# A nanobody against a RelE/ParE family toxin

The starting design is a nanobody whose three binding loops, CDR1, CDR2 and CDR3, lie across a strand and neighbouring helices of a Verrucomicrobiota toxin from the type II toxin-antitoxin RelE/ParE family. All structures and binding effects described here come from calculation, not experiment.

Target: MGGSPGPRSSTRMSWLLLVRPRVEQDLAEARDWYEAQVPGLGGDFLDEVAKVMELLATDPGRPPFYYRGFRRVLLRRFPYKVFYRVEGERVIVFRVLHGRRDHPRWLHGSHPHV

Starting nanobody: QVQLQESGGGLVQAGGSLRLSCTYSGQINDYVQHGWFRQAPGKERETVATINWRLGITQYADAVKGRFTISRDNAKDTVYLEMNSLKPEDTAVYYCASPDYSSGYFSKDNWGQGTQVTVSS

Residues are numbered sequentially along each chain, not by an antibody scheme, and swaps are always in the nanobody. Its Q33 and Q59 hydrogen-bond to the target backbone between W15 and V19, its L55 and I57 rest against helices, and its Y101 lies on target P21. Each mutant is compared with the parent sequence, the best design so far.

## The helical face and the strand beside it

The first mutant combines L to M at position 55, S to A at 103 and G to Q at 104, and predicted affinity falls sharply. The mutant cannot be placed reliably. Of the replaced residues, only L55 has substantial contacts, with target L27, V49, A50 and M53, so it is a plausible but unproven culprit.

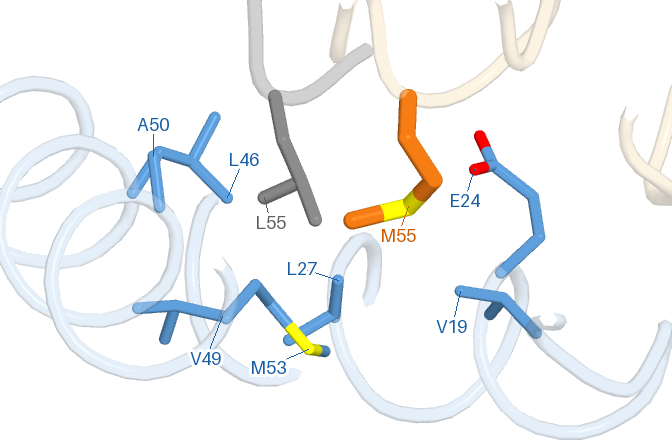
L to M at position 55 near target L27, V49, A50 and M53, with the old side chain gray, the new one orange and target residues blue. Throughout, dashed lines are the polar contacts of just the one model drawn; the text goes by what most predictions agree on, which may be fewer bonds.

Y to F at position 31 is predicted to be tolerated, with no real change. Neither ring holds a steady contact here, so the hydroxyl appears to matter little. The parent sequence stays.

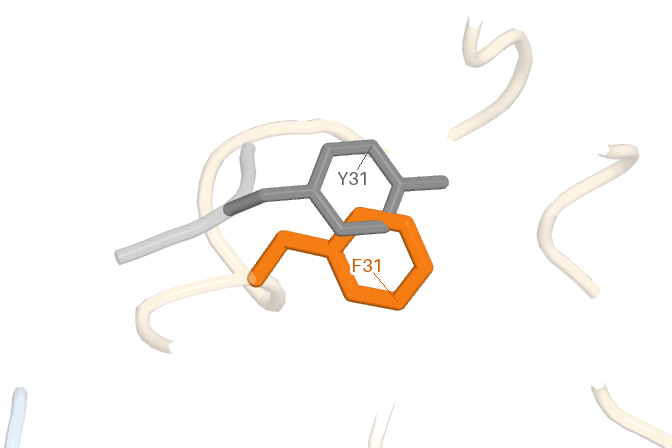
Y to F at position 31, with no target residue close enough to draw.

With Q to N at position 33, the modelled interaction gets much weaker and the pose becomes uncertain. Glutamine hydrogen-bonds to the backbone of target L17 and V19. Asparagine offers the same amide one carbon shorter, and probably cannot reach.

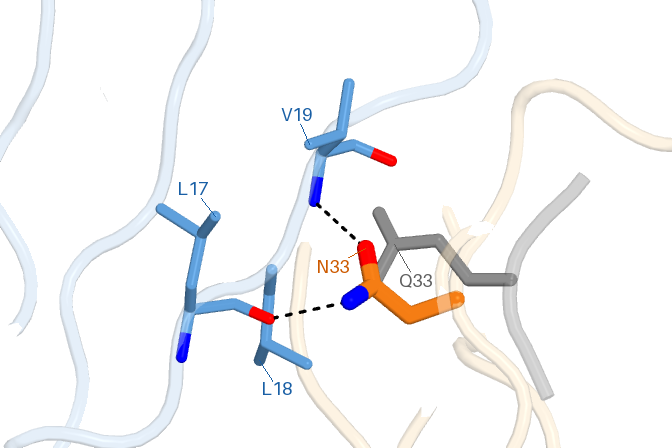
Q to N at position 33 beside target L17, L18 and V19.

Swapping D to E at position 30, I to V at 57 and S to D at 103 has a strongly negative predicted effect. No dependable pose remains. Only I57 has steady contacts to lose, with target L17, A50 and E54, but the changes at the other two sites could also be responsible.

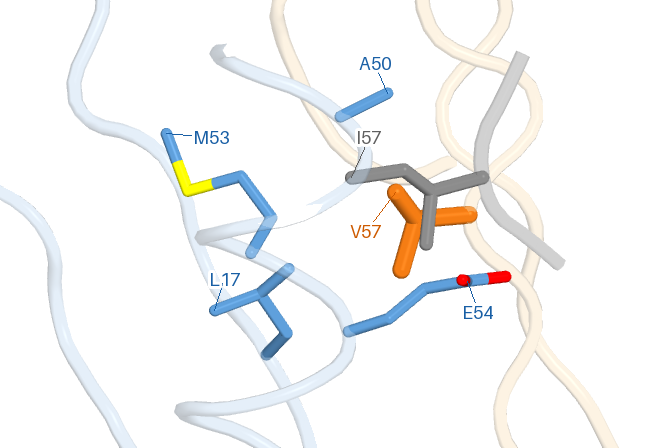
I to V at position 57 near target L17, A50, M53 and E54.

Q to E at position 33, L to I at 55 and I to V at 57 are together predicted to be very damaging, leaving the placement unresolved. Glutamate lacks the hydrogen-bond donor of glutamine, while the other swaps reshape side chains that fit against the target helices.

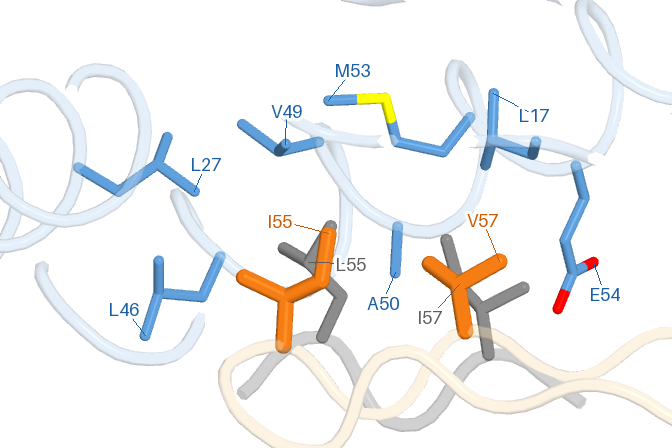
L to I at position 55 and I to V at 57 near target L17, L27, A50 and M53.

For Q to I at position 59, predicted affinity falls, and again no pose is trustworthy. Isoleucine is hydrophobic enough to suit target L17, but its side chain cannot replace the hydrogen bonds to the W15 and L17 backbone, which likely explains the loss.

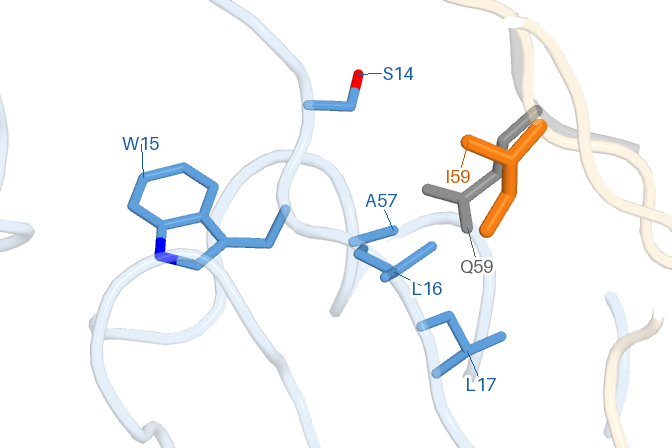
Q to I at position 59, overlaid on the parent pose near target W15, L16 and L17.

## CDR3, CDR2 and the residues around target R20

The next mutant carries N to S at position 29, Y to R at 105 and K to F at 108, and its predicted effect is positive. F108 settles on target L16 and L18, where lysine had no steady contact, and nanobody F106 gains target R20 and I92. This added packing may outweigh the loss of Y105's contacts with target E87 and I92, and of Q33's hydrogen bond to target L17. S29 remains uninvolved. All three swaps enter the parent sequence.

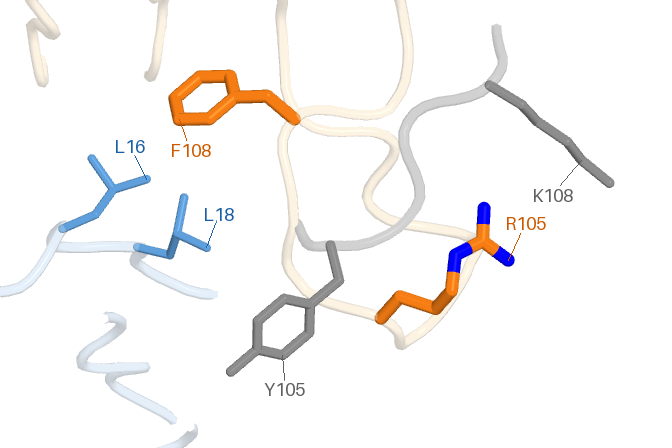
Y to R at position 105 and K to F at 108 near target L16 and L18, with the old binder overlaid on the new pose.

When R to E at position 54, I to E at 57 and Q to K at 59 are combined, the modelled interaction weakens greatly, with no credible pose. The first swap puts an acid where arginine paired with target E24, and the second puts one in a largely nonpolar patch beside target E54. The third removes the amide that bonds to the strand.

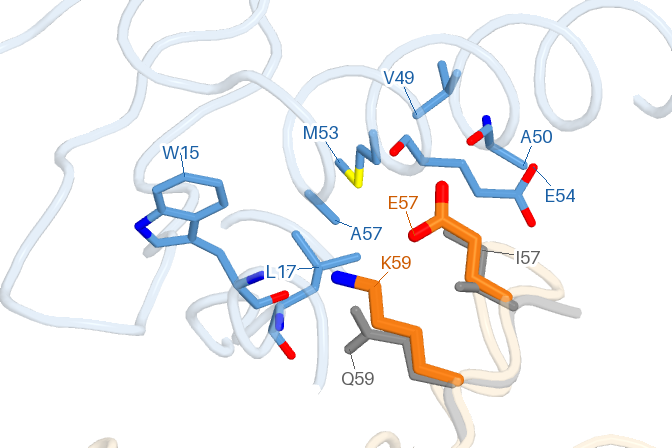
Q to K at position 59 and I to E at 57, overlaid on the parent pose near target W15, L17, M53 and E54.

T to N at position 50, L to T at 55 and Y to F at 101 lower predicted affinity steeply. The original residues touch target L16, the L27 and M53 pair, and P21, respectively. Greater polarity at the first two sites may be costly, though without a reliable pose this is conjecture.

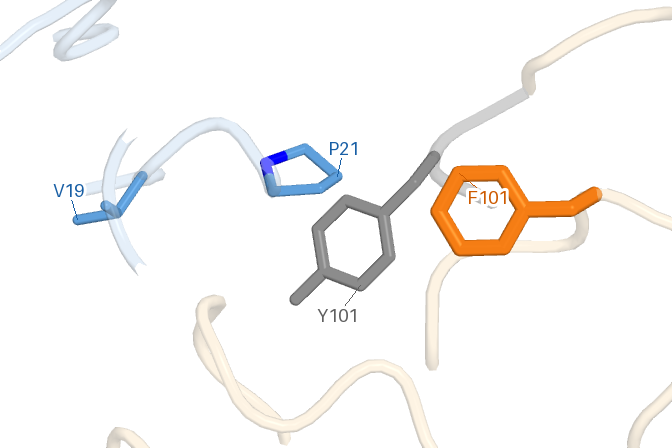
Y to F at position 101, overlaid on the parent pose near target V19 and P21.

Y to D at position 101 is predicted to be highly advantageous. Tyrosine rests on target P21, whereas aspartate forms a salt bridge with the adjacent R20. Nanobody P99 and F106 also pick up target L18, although F106 leaves I92 and nanobody R105 nears the like-charged target R90. The new charge pair is the likeliest source of the gain, and D101 is kept.

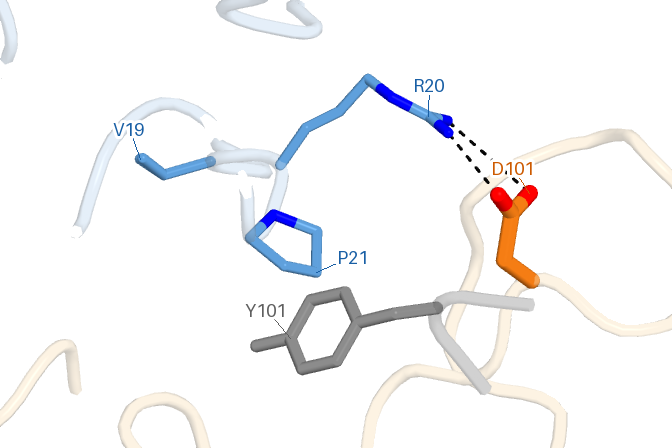
Y to D at position 101 beside target V19, R20 and P21.

With N to L at position 52, I to V at 57 and F to Y at 106, predicted affinity rises. L52 packs against target V19, which asparagine only grazed, and V57 trades target L17 for M53. Y106 shifts toward target I92 and F94, retaining R20 and a backbone hydrogen bond to R90. Nanobody Y31 now engages target E24, L27 and A28, while R54 loses its salt bridge to E24. No swap can be credited alone, and all three join the parent sequence.

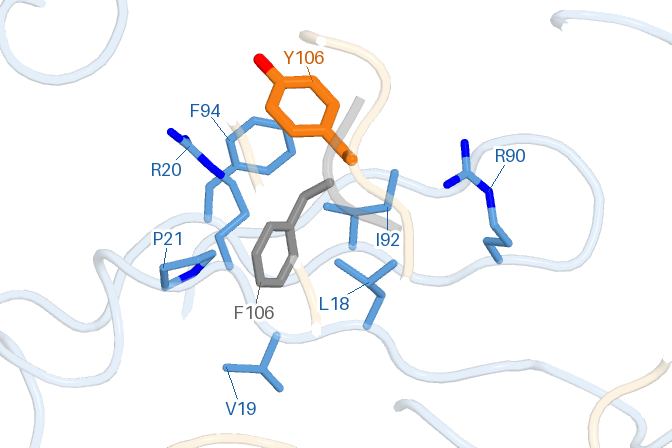
F to Y at position 106 among target R20, R90, I92 and F94.

## The helix around target E24 and the flanking loops

R to W at position 54, V to F at 57 and D to E at 101 make the modelled interaction far weaker. W54 reaches target E24, L27 and L46, apparently displacing nanobody Y31 from the latter two. F57 exchanges target A50 for L17, and the longer E101 fails to keep the R20 salt bridge.

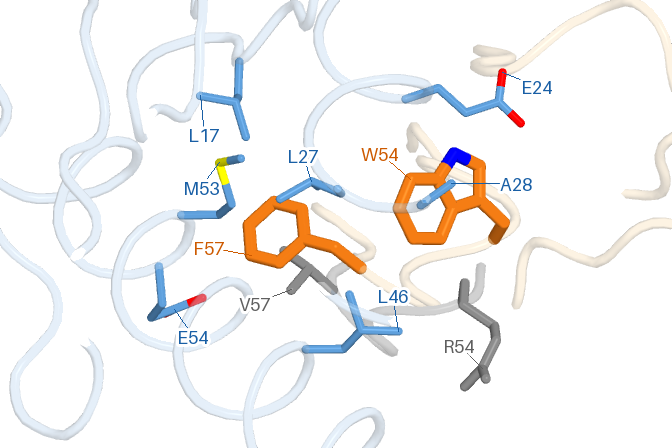
V to F at position 57 and R to W at 54 near target L17, E24, L27, L46 and M53.

The predicted effect of Y to W at position 31 is strongly negative. Tryptophan touches the same target residues as tyrosine: E24, L27, A28 and L46. However, nanobody V32, Q33 and R54 lose packing against target E24, V19 and L46, respectively, suggesting that the larger ring pushes its neighbours away.

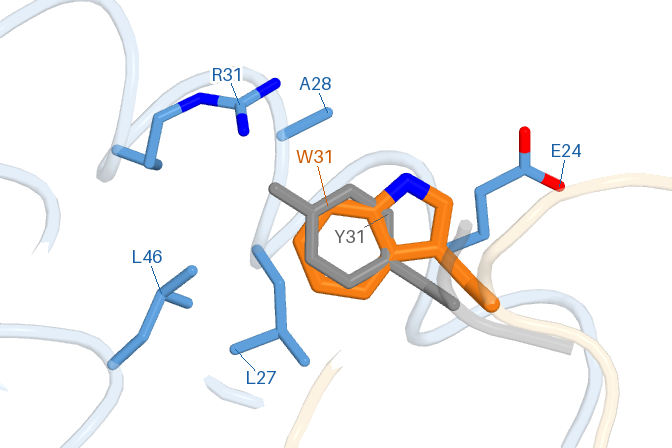
Y to W at position 31 against target E24, L27, A28 and L46.

Predicted affinity drops heavily with V to K at position 32, L to W at 55 and P to V at 99. The pose shifts, and W55 leaves target V49 and M53 for E24, L27 and A28, which nanobody Y31 vacates. K32 still touches target E24, but V99 loses proline's hold on P21.

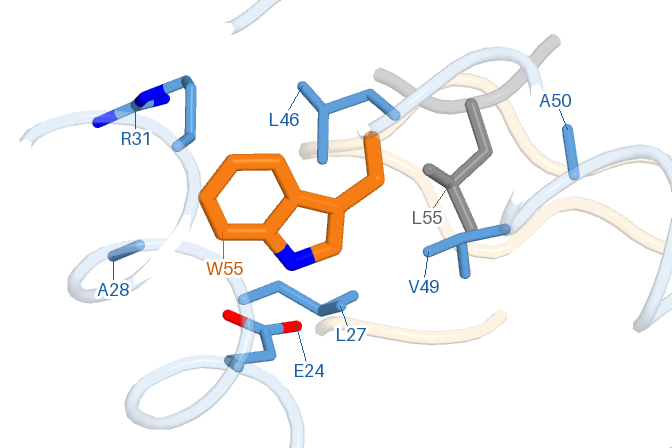
L to W at position 55 near target E24, L27, A28, R31 and L46.

A mutant with R to M at position 54, D to N at 101 and F to M at 108 is predicted to bind much more weakly. M54 removes a positive charge near target R31, but takes over the patch held by nanobody Y31 as the pose moves. Neutral N101 cannot form the salt bridge to target R20, and M108 lets go of L18.

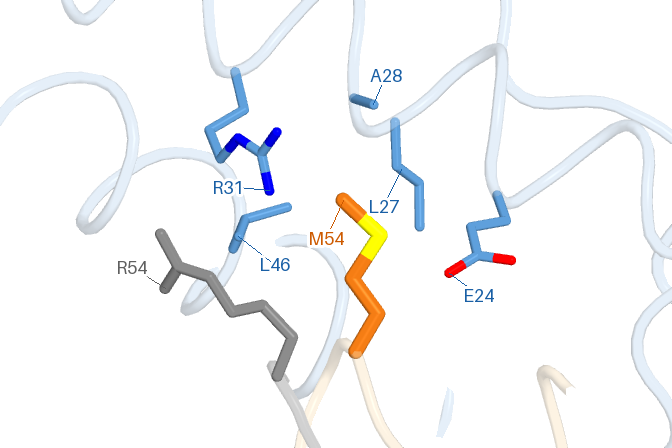
R to M at position 54 near target E24, L27, A28, R31 and L46.

Q to Y at position 33, P to V at 99 and Y to F at 106 are predicted to be severely damaging, and no convincing pose emerges. Loss of the Q33 amide, which bonds to target L17 and V19, is a likely contributor, given the earlier asparagine result.

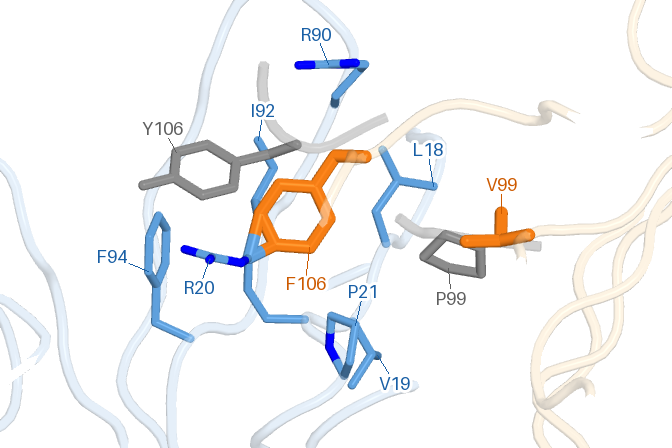
Y to F at position 106 and P to V at 99 near target L18, R20, P21 and I92.

The modelled interaction becomes much weaker with Y to D at position 31, L to K at 55 and Y to F at 106. D31 retains only target E24, a fellow acid. K55 gains a salt bridge to target D47 but gives up L46, V49 and M53, while F106 slides off I92 and F94. The new charge pair seems unable to repay the lost packing.

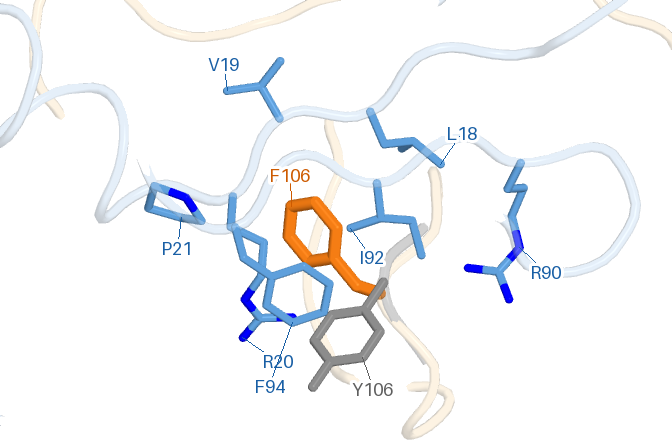
Y to F at position 106 near target L18, V19, R20 and P21.

For Y to N at position 31, S to W at 107 and F to W at 108, the predicted effect is large and negative. Both tryptophans cover target L16 and L18, and nanobody R54 regains its bridge to target E24. Yet N31 holds none of the tyrosine's helical patch, and nanobody Q33 loses its packing on target V19, which may cost more than those gains provide.

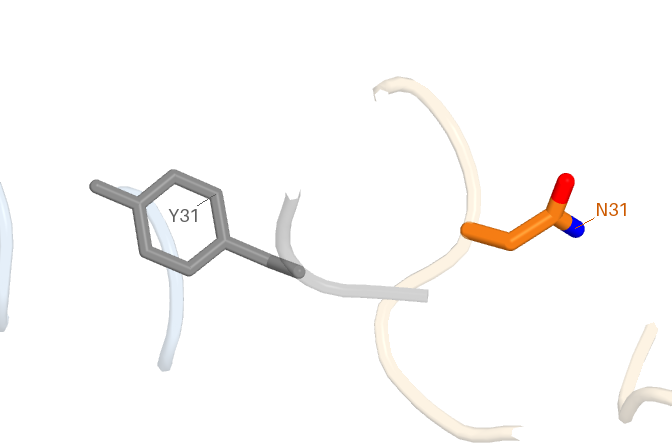
Y to N at position 31, with the old binder overlaid on the new pose and no target residue close enough to draw.

## The whole interface

The best design carries S29, L52, V57, D101, R105, Y106 and F108. Its modelled interface is confident, and its predicted binding is far stronger than that of the starting design.

Final nanobody: QVQLQESGGGLVQAGGSLRLSCTYSGQISDYVQHGWFRQAPGKERETVATILWRLGVTQYADAVKGRFTISRDNAKDTVYLEMNSLKPEDTAVYYCASPDDSSGRYSFDNWGQGTQVTVSS

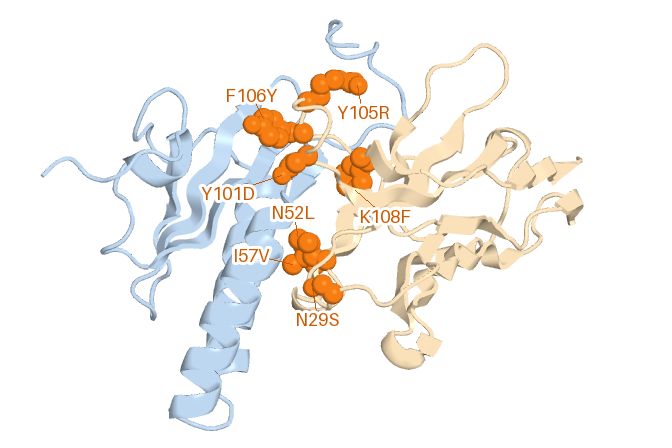
The final complex, with the target pale blue, the nanobody pale orange and side chains that differ from the start as orange spheres.

The predictions favor glutamines at nanobody positions 33 and 59 to hydrogen-bond with the target strand, and aspartate at 101 to pair with target R20. Single swaps support all three. They also favor tyrosine over tryptophan at 31, once that position meets target E24, L27, A28 and L46.

Evidence from combined swaps points to medium-sized aliphatic side chains at 52, 55 and 57, against target V19 and the helix bearing M53. It also points to aromatic rings at 106, by target I92 and F94, and at 108, on target L18.

The models disfavor shortening or replacing the strand-binding amides, putting charges into the nonpolar helical patch, and adding bulk that crowds Y31 or its neighbours. A new contact appears worthwhile only when the main existing ones survive it.